Refining a minibinder against a MarR family regulator

Our target is a DNA-binding transcriptional regulator of the MarR family, from Actinomycetes.

Target sequence: MSSGASSSRAELLAEMESVMRDNASRGLLMHQAIADRFGLGPTDIKCLDLAREEENLTAGRLAEITGLSTSAVTALLDRLEKADFIRRRRDPSDRRRVFVVSTGRREAETARAFAPLRELMLRGLEGYSEDELRLIRDFLRGITDGVTEIVRRYRAEGP

Starting binder: SERRELRRNRSFYLAYMRFSALFVAADALRRLETGEGDPEENQETLELALEILADVDAQMEAIEAEEAAE

Folding the sequences together gives this model.
């Protein structure tokens, strides 16, 4: 293929398709990597929310709310404490009771993971004029609306 | 404040992930409809993207609830 040929409209549109697909795929890889790093499932998240919201949350209260056995709650709390998402504090009046306290790590790690992405976007846009930013905005809005409708239609038609 | 900045960064990440999941799901649906590529791989890609989308939507709902409580 001759390297001297200028880009045609068709060639540029093919490049745009490739860039869009690559960007979306890499975005999902980033999400998976972040999610895997912290390994938090729905029950873990429920526990962390309750620990943030309730004063003196106990393992017994957590078992009651989640429907998990006492041993399953203990295993969940062991894992979350090892990962520094919670701390246990014994009830001084009842050594068998353990209070669950959030460390705030979920919020802190969220901030660390997400700050570079927003900063990267803002820096990448610094070189564009206002008219160019409006064009980029309009394109991104249009494609986002389009893919949202495609998926919404699929969900409404299934199973 | 630091709390507002954390929420803004988290919100932007989730918006980016939502777009990525939607785009991948829509492209997988197109490939399934047109017969492009391996249908088993396309189906697996679609299912993964929809799982991520559900997780992202739940997290965005949580952020909205936090903002409303302020």
């Amino acid at each position: 293929m001759s390297s001297g040929a200028s880009s045609s409209r068709a060639e540029l549109l093919a490049e745009m398709e490739s860039v869009m697909r690559d960007n979306a795929s890499r975005g999902l890889l980033m999400h998976q990597a972040i999610a895997d790093r912290f390994g938090l499932g729905p029950t873990d998240i429920k526990c962390l929310d309750l620990a943030r919201e309730e004063e003196n949350l106990t393992a017994g209260r957590l078992a009651e709310i989640t429907g998990l056995s006492t041993s399953a709650v203990t295993a969940l709390l062991d894992r979350l404490e090892k990962a520094d998402f919670i701390r246990r504090r014994r009830d001084p009046s009842d050594r068998r009771r353990v209070f669950v306290v959030s460390t705030g790590r979920r919020e802190a790690e969220t901030a660390r993971a997400f700050a570079p992405l927003r900063e990267l976007m803002l820096r990448g846009l610094e070189g564009y004029s206002e008219d160019e930013l409006r064009l980029i905005r309009d394109f991104l809005r249009g494609i986002t609306d389009g893919v949202t409708e495609i998926v919404r239609r699929y969900r409404a038609e299934g199973p | 404040s630091e709390r507002r900045e954390l929420r803004r960064n988290r919100s932007f990440y989730l918006a980016y992930m939502r777009f990525s999941a939607l785009f991948v799901a829509a492209d997988a649906l197109r490939r399934l409809e047109t017969g492009e590529g391996d249908p088993e791989e396309n189906q697996e890609t679609l299912e993964l993207a929809l799982e991520i989308l559900a997780d992202v939507d739940a997290q965005m709902e949580a952020i909205e609830a936090e903002e409303a409580a302020e």

All the structures and changes in binding that follow are computed, and none has been measured.

We begin with Asp55→Ser, in the binder's second helix, and the binder is predicted to hold on about as tightly as before. The aspartate only brushes the target's His31, and the serine only brushes Pro42 and Ile45, so little seems to be at stake. The starting sequence remains our working design.

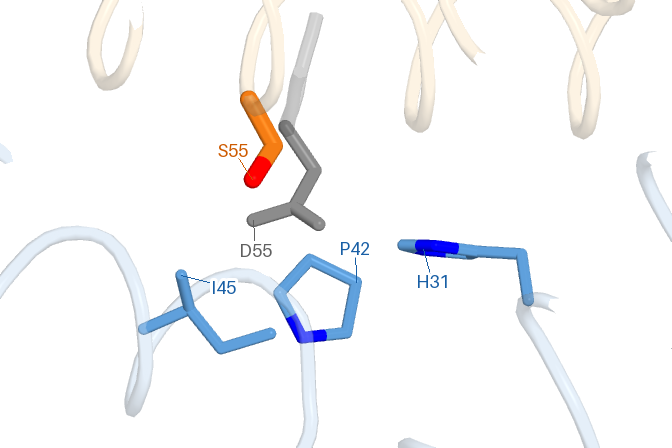
Asp55→Ser near the target's His31, Pro42 and Ile45, with the old side chain gray, the new one orange and target residues blue. Each close-up shows one of several predicted models, with close polar atoms joined by dashes; some don't hold up in repeat predictions, and the text doesn't count them.

Round two, Tyr16→Ile in the first helix, is a step backward in predicted binding. Tyrosine hydrogen-bonds to the target's Asn23 and rests against Gly27, Met30 and Leu117. Isoleucine, shorter and without a hydroxyl, only grazes Met30 and Leu117. The site appears to need reach and a polar tip, and tyrosine stays.

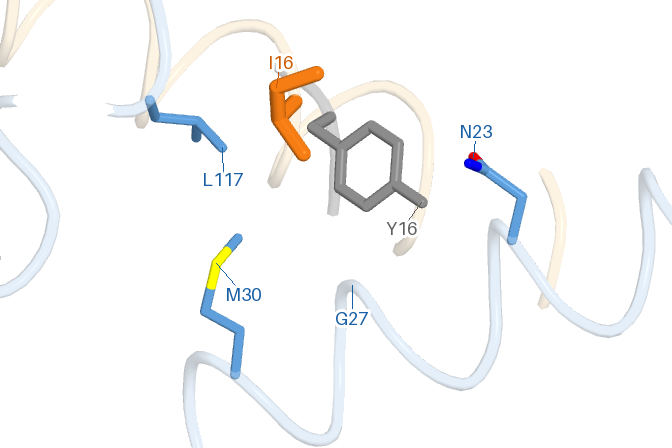
Tyr16→Ile with the target's Asn23, Gly27, Met30 and Leu117.

With Asp57→Glu, in the second helix, the complex is expected to form more readily. Aspartate scarcely reaches the target's Arg155, whereas glutamate forms a salt bridge with it, presumably thanks to its extra methylene. The binder's Tyr16 also gains a hydrogen bond to the backbone of target Asn23. We carry Glu57 forward.

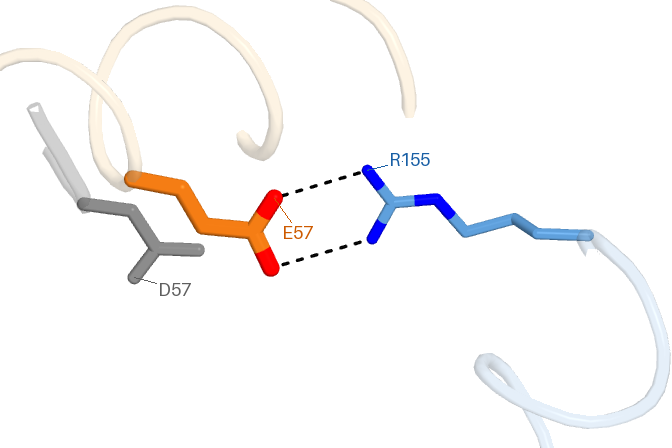
Asp57→Glu beside the target's Arg155.

Round four brings Met17→Phe, in the first helix, and modelled binding is enhanced. Methionine lies against the target's Gly27 and His31, while the ring meets Met30, His31 and Phe114. Nearby, the binder's Tyr13 gains contacts as Asn9 and Arg10 lose some. A broad aromatic face probably suits this largely hydrophobic patch, and Phe17 joins the working design.

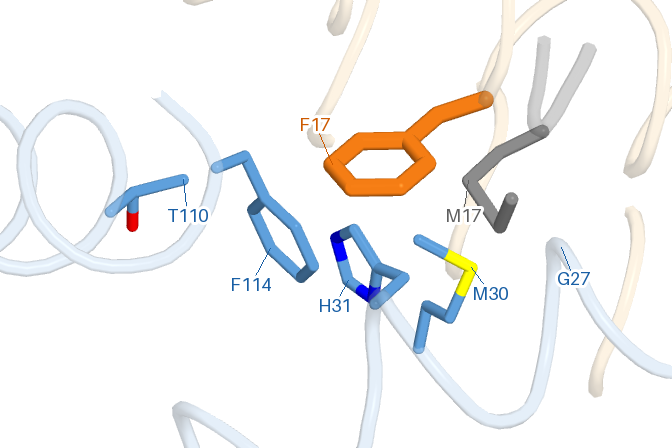
Met17→Phe among the target's Gly27, Met30, His31, Thr110 and Phe114.

After Arg8→Glu, early in the first helix, the predicted grip is about that of the working design. Arginine leans on the target's Arg118 despite their like charges, and glutamate forms a salt bridge instead. That sounds attractive, but water may screen charges at this edge of the interface. We keep arginine.

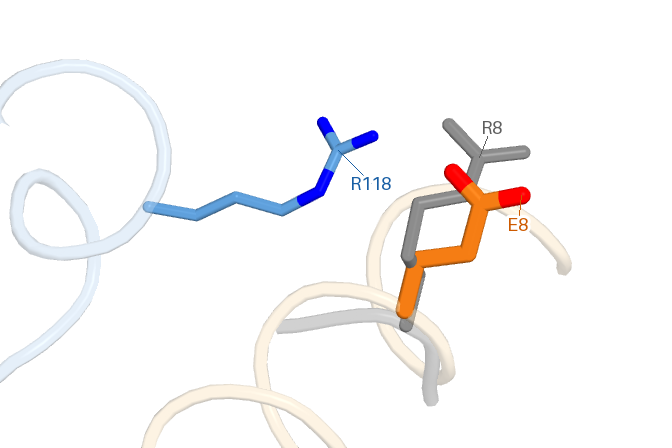
Arg8→Glu beside the target's Arg118.

Round six, Ala58→Ser in the second helix, is neither a gain nor a loss in computed binding. Alanine touches the target's Asp49 and Glu53. Serine still meets Asp49 and now hydrogen-bonds to Glu53, perhaps merely replacing bonds to water. The swap is not adopted.

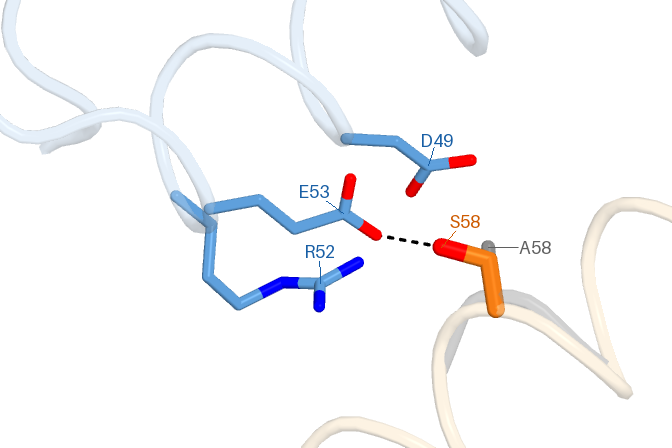
Ala58→Ser near the target's Asp49, Arg52 and Glu53.

We return to Asp55→Ser, and the complex is expected to form as readily as with the working design. By now the aspartate hydrogen-bonds to the target's His31, touches Ile45 and pairs with Arg106, but also sits against the like-charged Asp49. Serine trades all this for a hydrogen bond to Asp49. Lost attraction and relieved repulsion may cancel, and Asp55 stays.

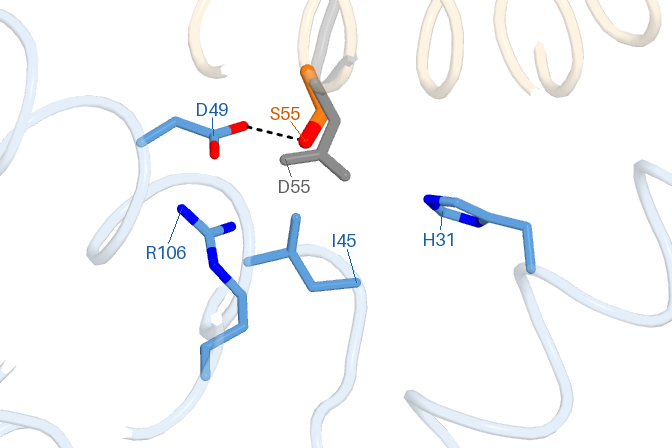
Asp55→Ser with the target's His31, Ile45, Asp49 and Arg106.

Round eight combines Ser20→Phe and Leu48→Phe, one in each helix, and predicted binding is greatly diminished. Ser20 fits against the target's Ala24 and Gly27, and its replacement also meets Asn23 and Leu28. Phe48 presses on Leu28 and Gln32, where leucine only skimmed Gln32. Meanwhile, the binder's Tyr16 loses its bond to the target backbone. Crowding is plausible, though we cannot assign it to either ring, and both are dropped.

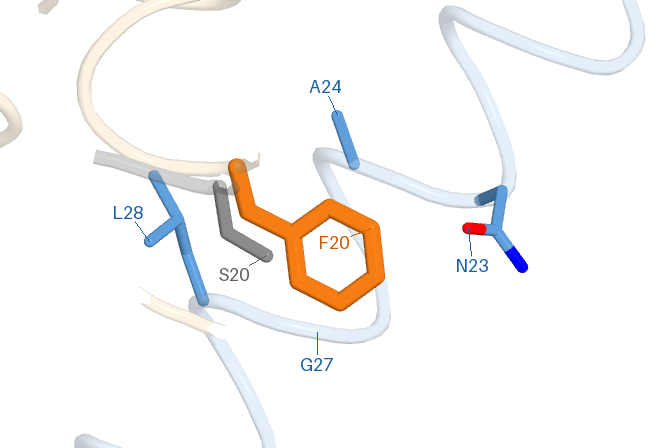
Ser20→Phe with the target's Asn23, Ala24, Gly27 and Leu28.

After Phe12→Tyr and Ala26→Arg, both in the first helix, the modelled hold is far looser. The ring at 12 keeps the target's Arg118 and Met121 but exchanges Leu117 for Phe114. Arg26 meets Val147 and Ile150, as alanine did. Each swap puts polarity against hydrophobic surface, so either could be costly, and we keep neither.

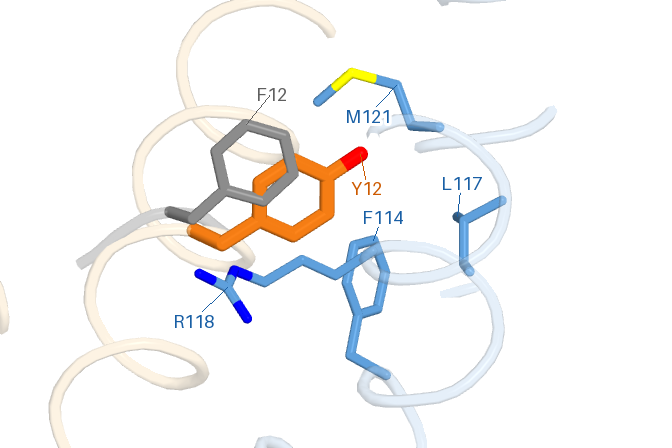
Phe12→Tyr with the target's Phe114, Leu117, Arg118 and Met121.

Round ten, Arg8→Gly, leaves predicted binding level with the working design. Glycine all but abandons the target's Arg118, shedding both contact and repulsion. Together with the glutamate result, this suggests that position 8 contributes little. Arginine remains.

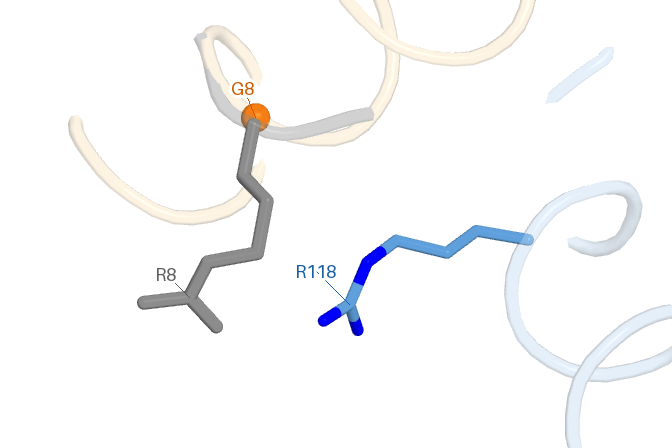
Arg8→Gly beside the target's Arg118.

With Ala58→Ser and Gln59→Glu together in the second helix, the complex is expected to form more readily. Serine hydrogen-bonds to the target's Arg52 and Glu53. Glu59 settles against Glu107, which glutamine only brushed, and the binder's Asp55 gains a salt bridge to target Arg52. Serine alone made no clear difference, so Glu59 seems to matter, by itself or with Ser58, although contact between two acids hardly explains why. Both enter the working design.

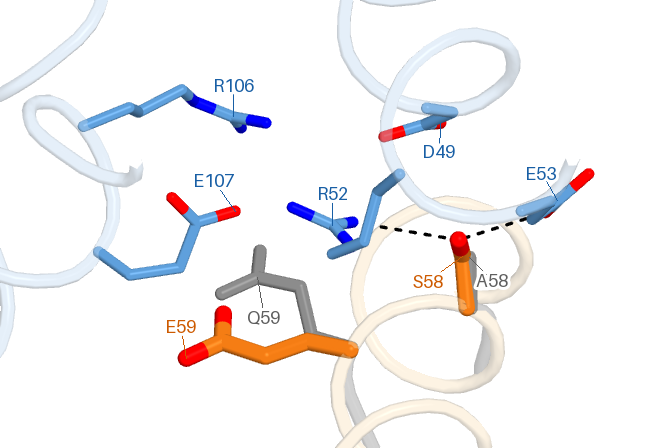
Ala58→Ser and Gln59→Glu with the target's Asp49, Arg52, Glu53, Arg106 and Glu107.

Round twelve pairs Asn9→Arg in the first helix with Asn42→Ala in the second, and modelled binding is diminished. Asn9 rests on the target's Ala115, which arginine hardly touches, and the binder's Arg8 loses its contact with target Arg118. Position 42 has no lasting target contact in either form, but could affect the binder's fold. We cannot separate the effects, and both asparagines stay.

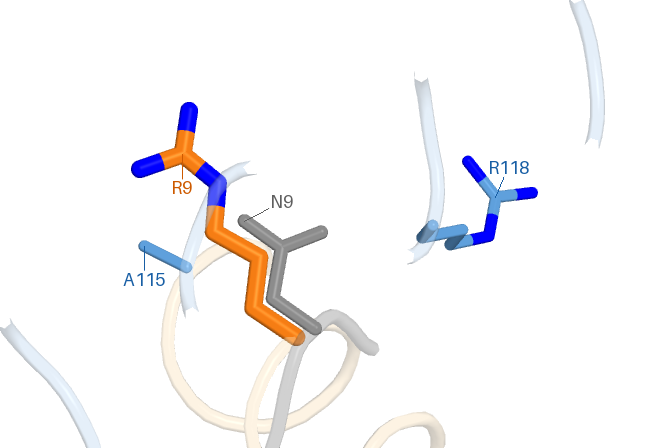
Asn9→Arg near the target's Ala115 and Arg118.

After Ala49→Ser, in the second helix, the binder is predicted to hold on about as tightly as the working design. Both small side chains merely graze the target's Leu28, so the hydroxyl apparently has little to offer or disturb. We retain alanine.

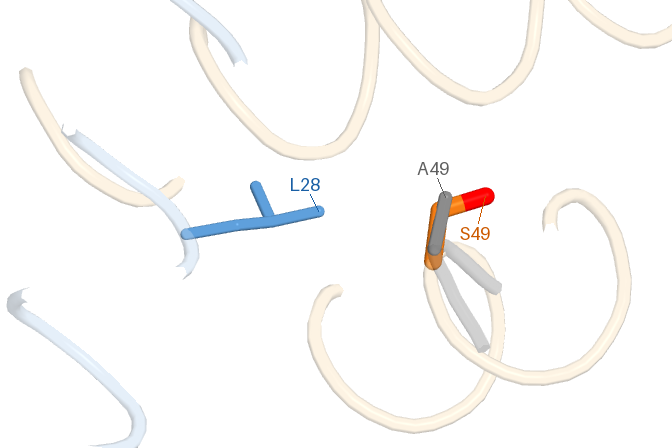
Ala49→Ser beside the target's Leu28.

Round fourteen, Leu53→Met on the same helix, is a setback for computed binding. Leucine lies against the target's Arg155, and methionine adds Val151, so the contacts do not explain the loss. Ordering a more flexible side chain may cost more than it returns. Leucine stays.

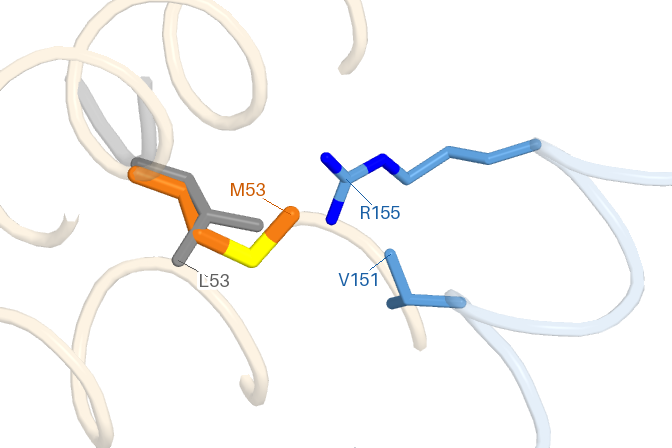
Leu53→Met with the target's Val151 and Arg155.

With Phe17→Tyr, the complex is expected to form less readily. The ring still meets the target's Met30, His31 and Phe114, but the binder's Tyr13 loses a hydrogen bond to the backbone of target Ala111. The added hydroxyl may unsettle this snug patch, and we keep phenylalanine.

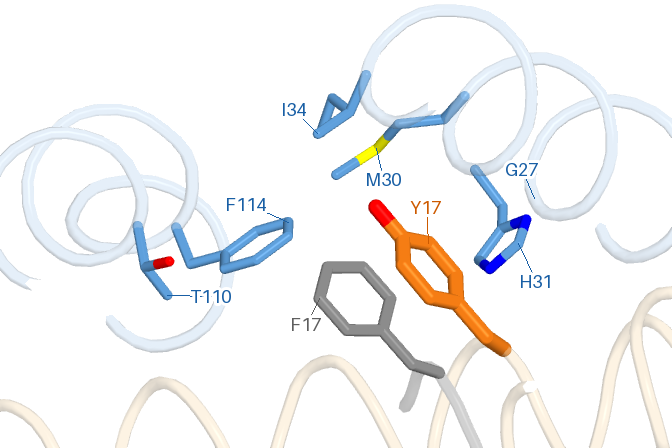
Phe17→Tyr among the target's Gly27, Met30, His31, Ile34, Thr110 and Phe114.

Round sixteen revisits Arg8→Glu on the updated working design, and predicted binding is preserved. Glutamate both rests against the target's Arg118 and forms a salt bridge with it, yet again offers no clear advantage over arginine. We leave the position alone.

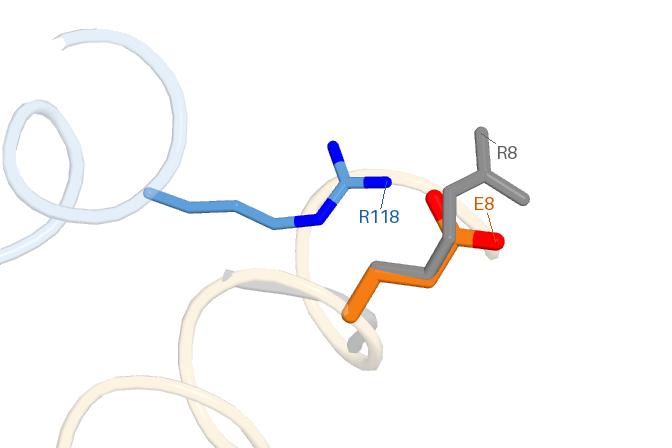
Arg8→Glu against the target's Arg118.

After Glu51→Lys, in the second helix, the modelled hold is looser. Lysine makes fuller contact with the target's Pro42 than glutamate did, but the binder's Asp55 loses its hydrogen bond to target His31 and its contact with Ile45. The charge reversal may disturb this neighbor one helical turn away, and Glu51 stays.

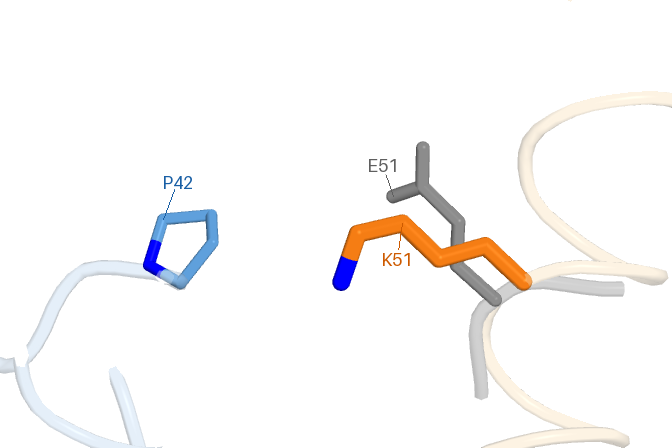
Glu51→Lys beside the target's Pro42.

Round eighteen, Phe12→Trp, is a step backward in predicted binding. The larger ring keeps the target's Arg118 and Met121 but loses Leu117, as tyrosine did, and the binder's Phe23 parts from target Ile143. Plain phenylalanine seems to fit this site better, so we retain it.

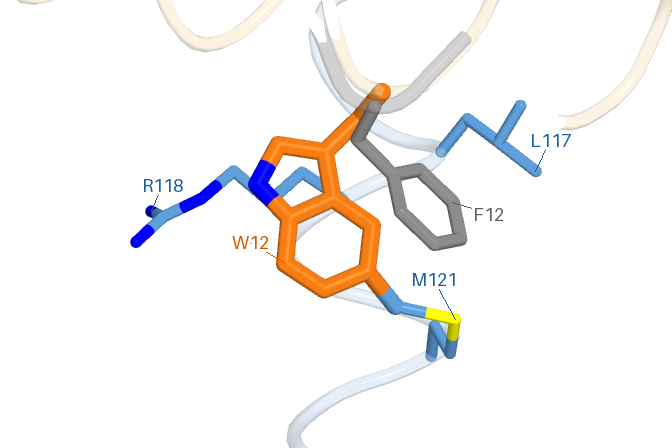
Phe12→Trp with the target's Leu117, Arg118 and Met121.

Our best design therefore carries Met17→Phe, Asp57→Glu, Ala58→Ser and Gln59→Glu. It is predicted to bind far better than the starting design, and its interface is modelled with confidence.

Final binder: SERRELRRNRSFYLAYFRFSALFVAADALRRLETGEGDPEENQETLELALEILADVESEMEAIEAEEAAE

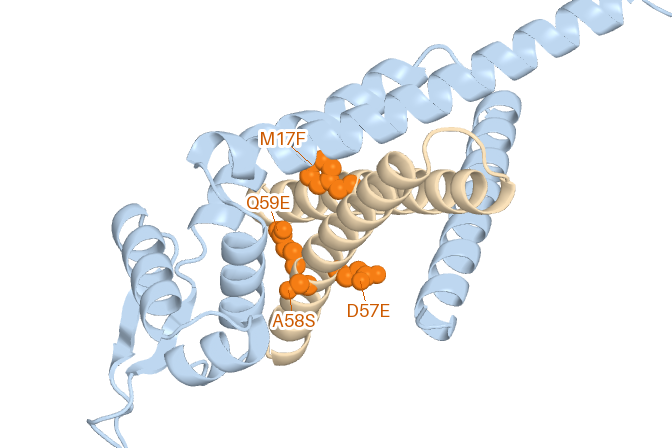
The final complex, with the target pale blue, the binder pale orange and side chains that differ from the start as orange spheres.

So what does this target want? The predictions favor an aromatic face on the binder's first helix: Phe12 against the target's Leu117 and Met121, Tyr16 reaching Asn23, and Phe17 against Met30, His31 and Phe114. The binder's Tyr13, Phe19, Leu22 and Phe23 extend this surface, though they were never varied. On the second helix, the predictions favor leucine at 53, an acid at 57 long enough to reach target Arg155, and Ser58 with Glu59 beside the charged patch around target Arg52 and Glu107. Binder positions 8, 49 and 55 tolerate the substitutions tried.

The models argue against isoleucine at 16, tyrosine at 17, tryptophan at 12, methionine at 53 and lysine at 51. Small residues look safer at 20 and 26, as does asparagine at 9, though that evidence comes only from paired swaps. Overall, the predictions favor side chains that fit without displacing their neighbors, and an extra contact or salt bridge is no guarantee of a gain.